# Editing an antibody against a Hydrogenobaculum phage protein

A glutamate sat at the heart of this binding site, a charged side chain on a largely hydrophobic helical surface. It belonged to the target, a phage protein (possibly just one domain) from an unclassified Hydrogenobaculum, and the binder was an antibody Fv. All structures and binding effects described here were inferred by computation, not observed.

Target: MEKLELPKDIKDKILATCVNKVLCLEAMKYVYLVKKDDGTLDVAEEFDNIDYHALWFVVLSVVNKARRLLRGESIEDI

Starting antibody: VH: QVQLVQSGAEVKKPGASVKVSCKASGYSFTDYVISWVRQAPGQGLEWMGVILSSGTTFYAQKLQGRVTMTTDTSTSTAYMELRSLRSDDTAVYYCARTVLQIFSVWGQGTTVTVSS VL: DIQMTQSPSSLSASVGDRVTITCRASEDIDMLLSWYQQKPGKAPKLLIYAADKLQTGVPSRFSGSGSGTDFTLTISSLQPEDFATYYCQQYNNETTFGQGTKLEIK

In silico complex, binder last:
């Protein structure tokens, strides 16, 4: 599977919804797109930091926002 | 193993600038971000800002316009420059490696003294 | 800005004592709080992250608890090397630190 960076417009929309801009930007570095076998895009994460795995839910929050935006939801809804 | 080593102490006059370096070792520099925190004598910790591996920066509002944070990935070094120094900028300046805003590894600190 | 207020500002205690330090946030910060120890002339050292997760290499006598606005750092049996200043840090919004709690030997 090919690993693709989140598009800039998606990143900007996610960032606009974040209370903590810095935390949000840090979390985004662990989030990427994958192209599935059927040609559609999905969102994945690679936060496998064994020392701080308890903060995985922060990365998941960004994944969920990205998925909602890819499905066509507006910035106001996420 | 993981280590952040900062440049040496600085003495400056008001109006000058200071640039502190922070050399990282023992990890992949681009996998983490560097934050800067300062501590005035006898005072608590004050967050100054962060630089991401992409070069994106966020600065504490009170320092906006006076601070610039940069990195040089070829030397695994982060820099913090503070301009238009005032006496209340006298502090120990720390760099720290962060994971999701957790300050996991700290440099030894750099004392900057601003006196007329 | 989220204000972090630590209590007490300072305390004296004896080796072997159970010590509790509190940190109160001006608004709900979920579990996005860490605790640091700082000895004179040294950089801070991470003790606890995500309110109650012990950092690798930190003795198990240190523990954290709380969520929302009220958080506690506990040292179950104080050791000579634990005399230091302790800071909480919130990162639910732009990072802010508490003012510190100085723990001194009695």

H: and L: mark the heavy and light chains, each numbered sequentially, and unprefixed residues belong to the target. The glutamate was E26. Initially CDR-H3 reached across it toward L55 and Y52, CDR-H2 lay against V22 and L25, and CDR-L3 met V19 and N20. Each candidate was made from the baseline, the best design up to that point, and compared with it.

## 1. H:Y32I and H:L100I

In a phrase, the prediction for H:Y32I with H:L100I was much worse. H:L100 in CDR-H3 had nestled among L23, E26, A27, F47 and L55, while H:Y32 in CDR-H1 only grazed K29 and N49. The candidate could not be placed reliably. Isoleucine branches close to the backbone and may have fitted the pocket poorly, though either edit could have been responsible.

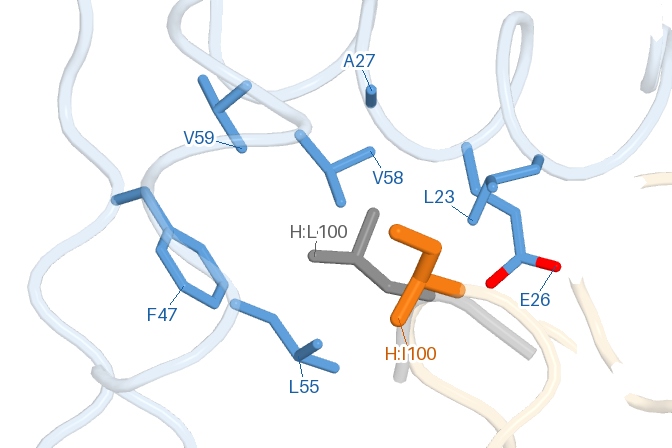
H:L100I overlaid on the baseline pose near L23, F47 and L55, with the old side chain gray, the new one orange and target residues blue. The close-ups each come from a single predicted structure, whose polar contacts are dashed; some don't hold up in repeat predictions, and the text doesn't count them.

## 2. H:V99Y

I read H:V99Y as a large predicted loss for binding. This CDR-H3 valine had rested against Y52, and with tyrosine no credible complex emerged. The ring probably needed more room than the position offered.

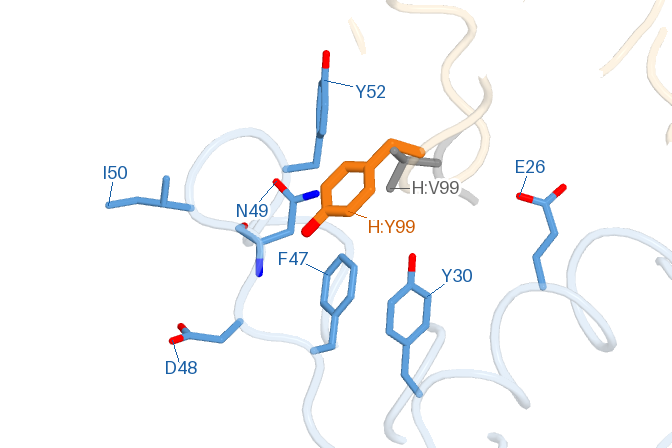
H:V99Y overlaid on the baseline pose near Y30, F47 and Y52.

## 3. H:I102N and L:Y49D

H:I102N with L:Y49D came out as probably far looser than the baseline, with no dependable binding geometry. H:I102 in CDR-H3 had touched Y52 and L55, while framework residue L:Y49 lay against Y52 and hydrogen-bonded to the D51 backbone. Both edits stripped hydrophobic surface from around Y52, and the aspartate may also have repelled D51.

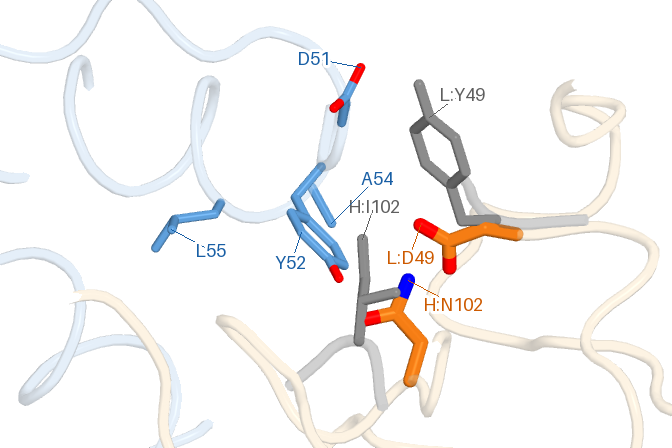
L:Y49D and H:I102N beside D51, Y52 and L55.

## 4. H:D31L and H:L100Y

For H:D31L with H:L100Y, the computed verdict was much worse. H:D31 in CDR-H1 had made a backbone hydrogen bond with K29, and H:L100 had occupied the hydrophobic pocket. The new pose was uncertain. Burying a hydroxyl or losing an acid near K29 could each have been costly.

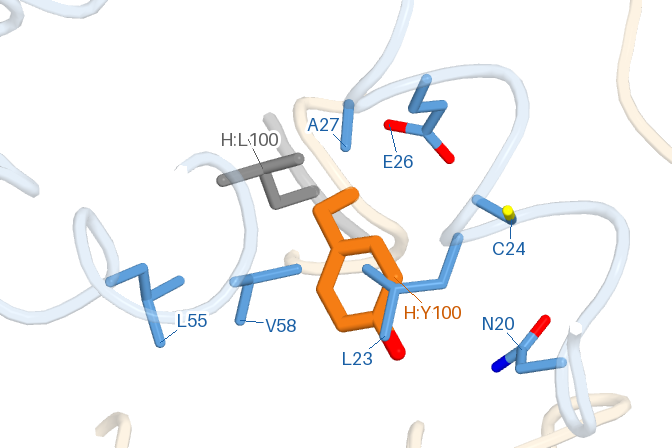
H:L100Y overlaid on the baseline pose near L23, A27 and V58.

## 5. H:L52F

To my eye, H:L52F was a predicted gain for binding. In CDR-H2, leucine had reached only L25, whereas phenylalanine covered V22, L25, E26 and K29. H:T56 also met L25. The broad ring seemed to suit this face of the helix, where even charged side chains offer aliphatic stems to lean on. This became the baseline.

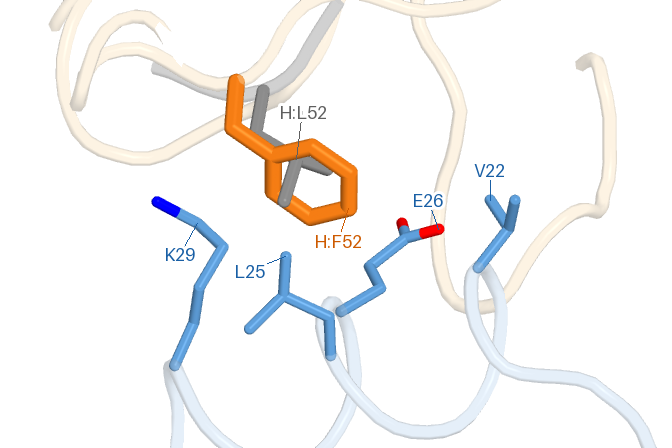
H:L52F against V22, L25, E26 and K29.

## 6. H:V33K and H:V99T

H:V33K with H:V99T was modelled as far looser than the baseline, and its placement was unreliable. H:V33 in CDR-H1 had pressed against E26, and H:V99 against F47 and Y52. Lysine might have paired with E26, but perhaps lacked room, while threonine brought a hydroxyl to an aromatic patch.

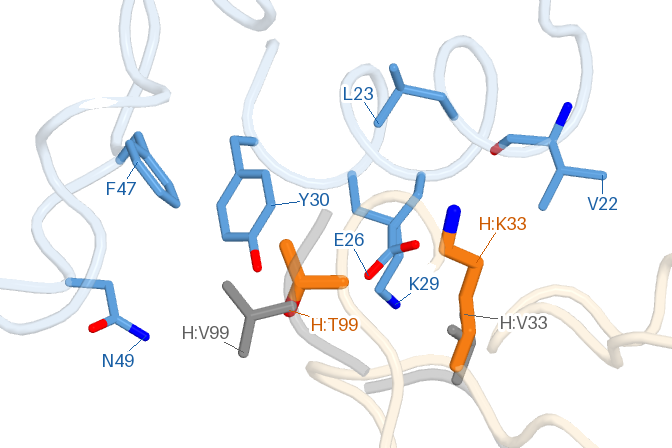
H:V99T and H:V33K overlaid on the baseline pose near E26, K29 and F47.

## 7. H:T98R and H:V99L

Summed up, H:T98R with H:V99L was predicted to be much worse. At the start of CDR-H3, H:T98 had hydrogen-bonded to E26, and H:V99 had touched F47 and Y52. No convincing complex remained. Enlarging two neighbours at once may have crowded the loop.

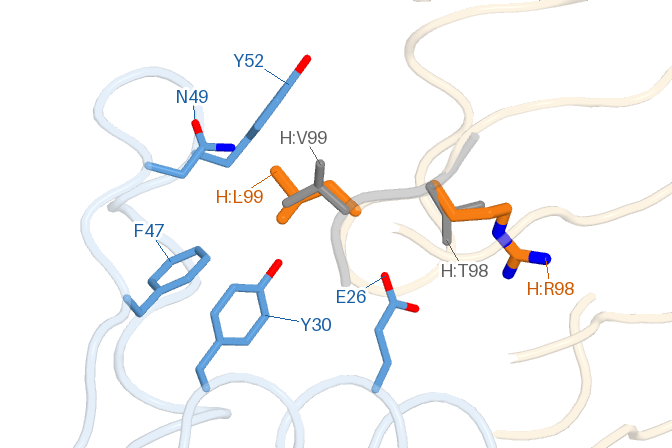
H:V99L and H:T98R overlaid on the baseline pose near E26, F47 and Y52.

## 8. L:L32F

As I saw it, L:L32F was a non-event for predicted binding. The CDR-L1 leucine had skimmed L23, L55 and F57, whereas the ring settled against L23, F57 and V58. L:M31 also reached L55, and L:T56 hydrogen-bonded to D51. Why these additions brought no benefit was unclear, and the baseline stood.

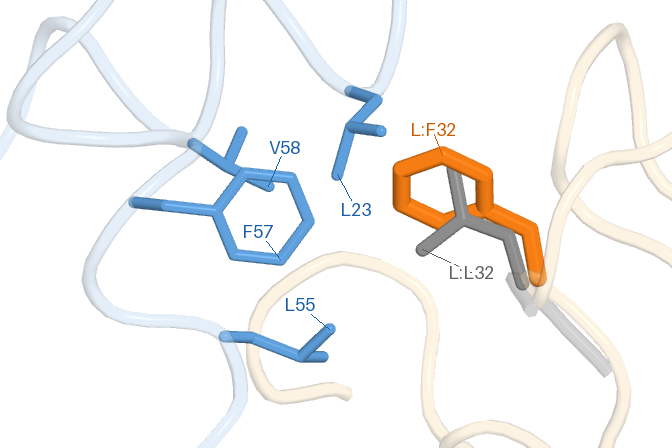
L:L32F beside L23, L55, F57 and V58.

## 9. H:V99L

H:V99L alone was computed to be about level with the baseline and was not kept. Leucine touched F47 and Y52 as valine had, although H:T98 lost its hydrogen bond to E26. This tolerance suggested that H:T98R, alone or in combination, had undermined candidate 7.

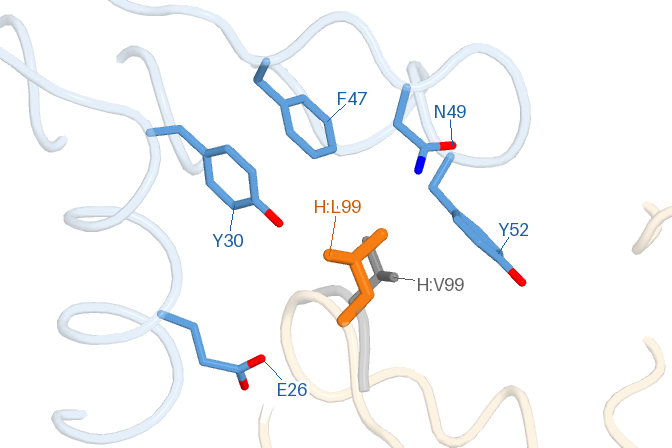
H:V99L beside F47 and Y52.

## 10. H:Q101E and H:I102L

The short prediction for H:Q101E with H:I102L was much worse. In CDR-H3, H:Q101 had lain against V22 and L23 and hydrogen-bonded to E26 through both backbone and side chain, while H:I102 touched Y52 and L55. The candidate found no trustworthy pose. Repulsion from E26 was plausible, although the leucine's contribution was unknown.

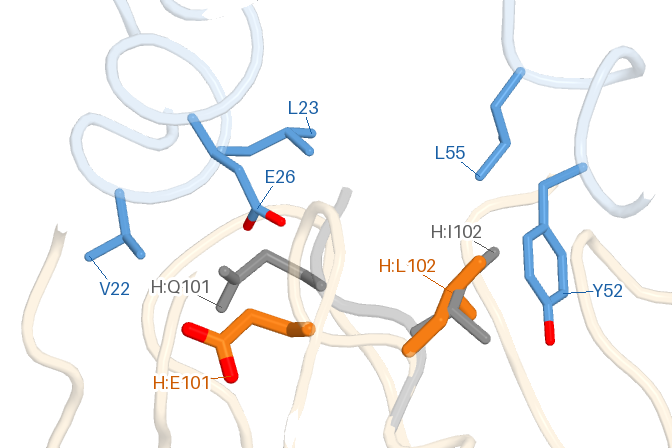
H:Q101E and H:I102L overlaid on the baseline pose near E26, Y52 and L55.

## 11. L:K53E

I took L:K53E as making no real difference to predicted binding. Both side chains at this CDR-L2 position touched only A54, so charge apparently mattered little here. Lysine stayed.

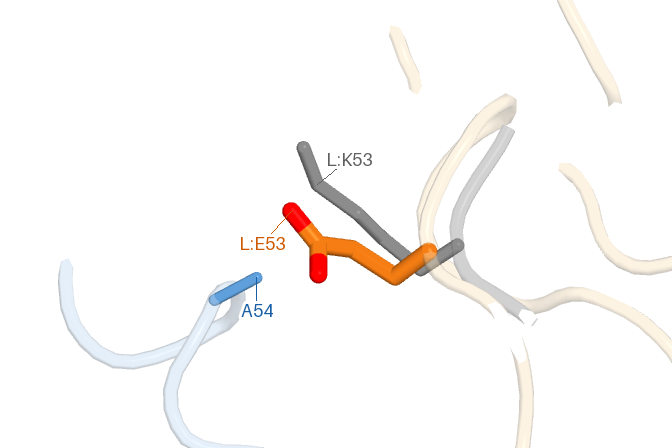
L:K53E next to A54.

## 12. H:F52Y and L:K53L

H:F52Y with L:K53L was expected to bind far more loosely, and could not be positioned with confidence. H:F52 had spanned V22, L25, E26 and K29, while L:K53 met only A54. Since the latter position had tolerated charge reversal, I suspected the added hydroxyl, but it was never tested alone.

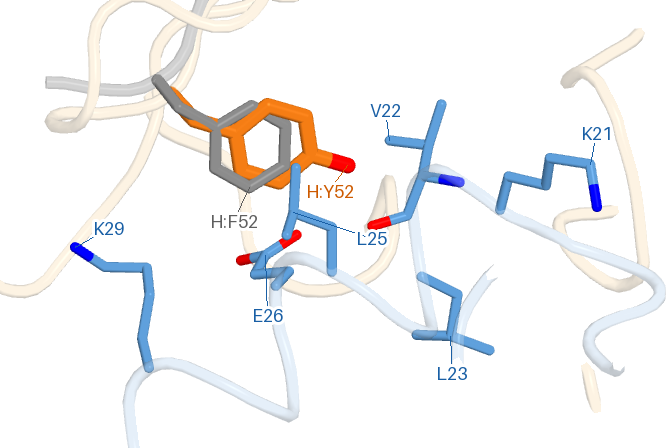
H:F52Y overlaid on the baseline pose near V22, L25, E26 and K29.

## 13. H:Q101K

Put briefly, H:Q101K was computed to be much worse. Glutamine's contacts with V22, L23 and E26 gave way to an unresolved pose. Together with candidate 10, this suggested that a spot tucked against hydrophobic residues suited a neutral amide better than either charge, even with E26 nearby.

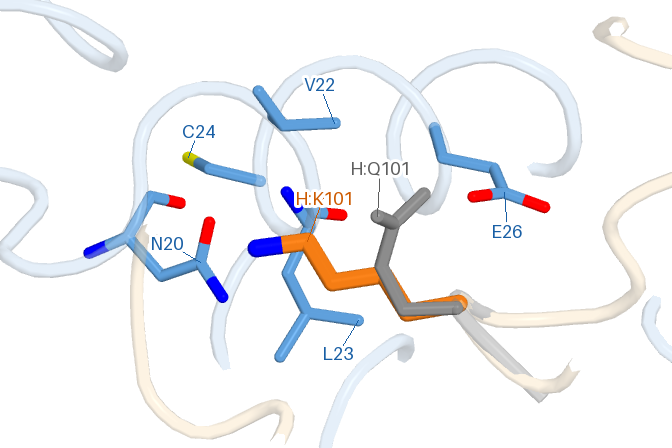
H:Q101K overlaid on the baseline pose near V22, L23 and E26.

## 14. H:L100F and L:A50I

My reading of H:L100F with L:A50I was a predicted gain. Phenylalanine kept leucine's contacts and added Y30 and V58. In CDR-L2, isoleucine lay against A54 and L55, where alanine had merely brushed L55. Better hydrophobic filling, from either edit or both, apparently outweighed losing the H:F52 contact with K29 and the E26 hydrogen bonds from H:T98 and the H:Q101 backbone. Both edits entered the baseline.

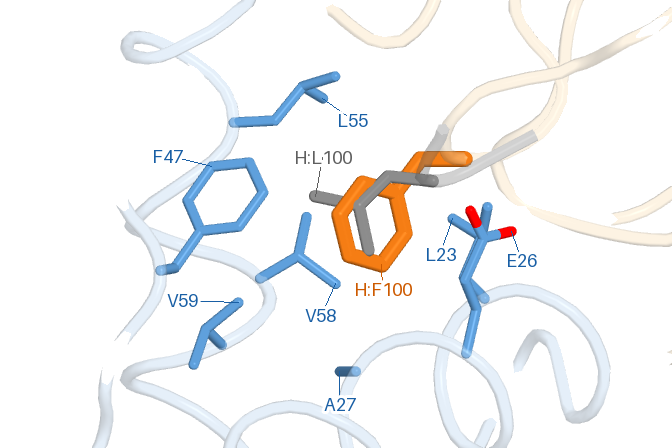
H:L100F among L23, A27, F47, L55 and V58.

## 15. L:Y91F and L:N92F

L:Y91F with L:N92F was probably indistinguishable from the baseline in modelled binding. In CDR-L3, L:F91 kept the backbone hydrogen bond to N20 and added L23, while L:F92 rested on V19, which asparagine had hardly reached. L:K53 regained A54, but H:I102 lost Y52. The changes may have cancelled, and neither edit was kept.

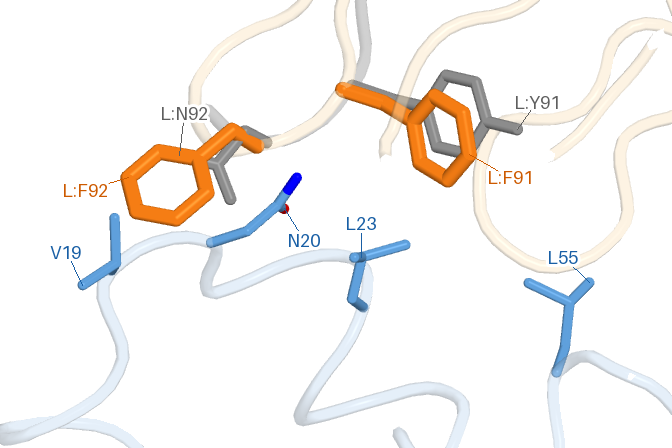
L:Y91F and L:N92F beside V19, N20 and L23.

## 16. H:F100Y and H:S104D

The computed outcome of H:F100Y with H:S104D was, in short, much worse. H:F100 had filled the pocket, and H:S104 in CDR-H3 had only slight contact with Y52. No reliable complex formed. As in candidate 4, a buried hydroxyl was a suspect, but so was the new acid beside Y52.

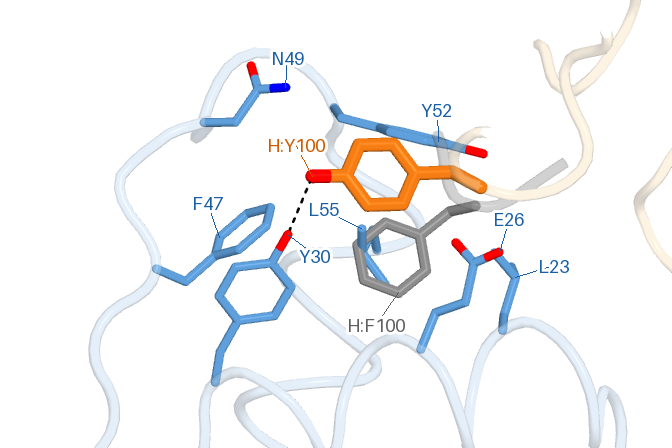
H:F100Y near L23, Y30, F47 and L55.

## 17. H:F58L and L:N92Y

I counted H:F58L with L:N92Y as a predicted gain. In CDR-H2, leucine kept the ring's contacts with K21, V22 and L25, while L:Y92 made firmer contact with V19 than asparagine had. Framework residue H:W47 reached V22, H:F52 traded V22 for K29, L:K53 met A54, and H:T56 left L25. The smaller leucine may have let its neighbours resettle, but the credit could not be divided. Both edits were carried forward.

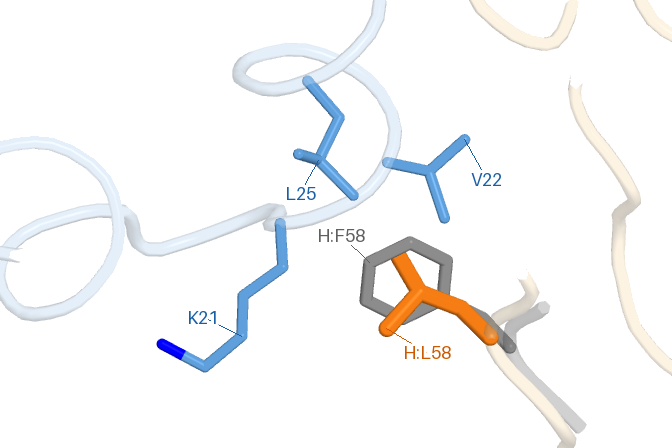
H:F58L against K21, V22 and L25.

## 18. L:K53F

L:K53F was predicted to bind about as tightly as the baseline. Like lysine, the ring touched only A54, and H:D31 lost its backbone hydrogen bond to K29. Extra bulk seemed to find nothing further to grip, so lysine remained.

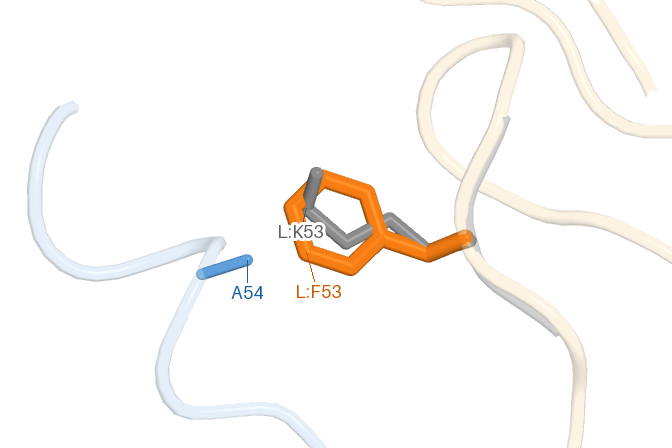
L:K53F next to A54.

## What the target wanted

Candidate 17 was the best design, carrying H:L52F, H:F58L, H:L100F, L:A50I and L:N92Y. It was predicted to bind far better than the starting antibody, with a confidently modelled interface.

Final antibody: VH: QVQLVQSGAEVKKPGASVKVSCKASGYSFTDYVISWVRQAPGQGLEWMGVIFSSGTTLYAQKLQGRVTMTTDTSTSTAYMELRSLRSDDTAVYYCARTVFQIFSVWGQGTTVTVSS VL: DIQMTQSPSSLSASVGDRVTITCRASEDIDMLLSWYQQKPGKAPKLLIYIADKLQTGVPSRFSGSGSGTDFTLTISSLQPEDFATYYCQQYYNETTFGQGTKLEIK

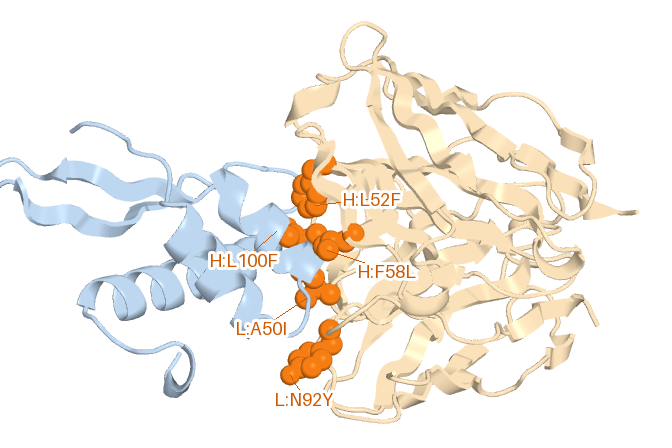
The final complex, with the target pale blue, the binder pale orange and side chains differing from the start as orange spheres.

The predictions favored hydrophobic side chains fitted to the helices. H:F100 filled the pocket lined by L23, A27, Y30, F47, L55, V58 and V59, and its backbone hydrogen-bonded to E26. H:F52 covered L25, E26 and K29, and was the only gain isolated as a single edit. Aliphatic H:L58 and L:I50 and aromatic L:Y92 accompanied the other gains, covering K21/V22/L25, A54/L55 and V19 respectively.

The modelled interface also kept neutral H:Q101 against V22 and L23, backbone hydrogen bonds from CDR-L3 to N20, and a collar around Y52 formed by H:V99, H:I102, L:Y49 and L:Q55. Valine or leucine suited H:99, while L:53 accepted lysine, glutamate or phenylalanine.

The predictions argued most directly against tyrosine at H:99 and lysine at H:101. Less certainly, because these came in pairs, they disfavored tyrosine at H:52 or H:100, polar replacements around Y52, and other new charges crowded against E26.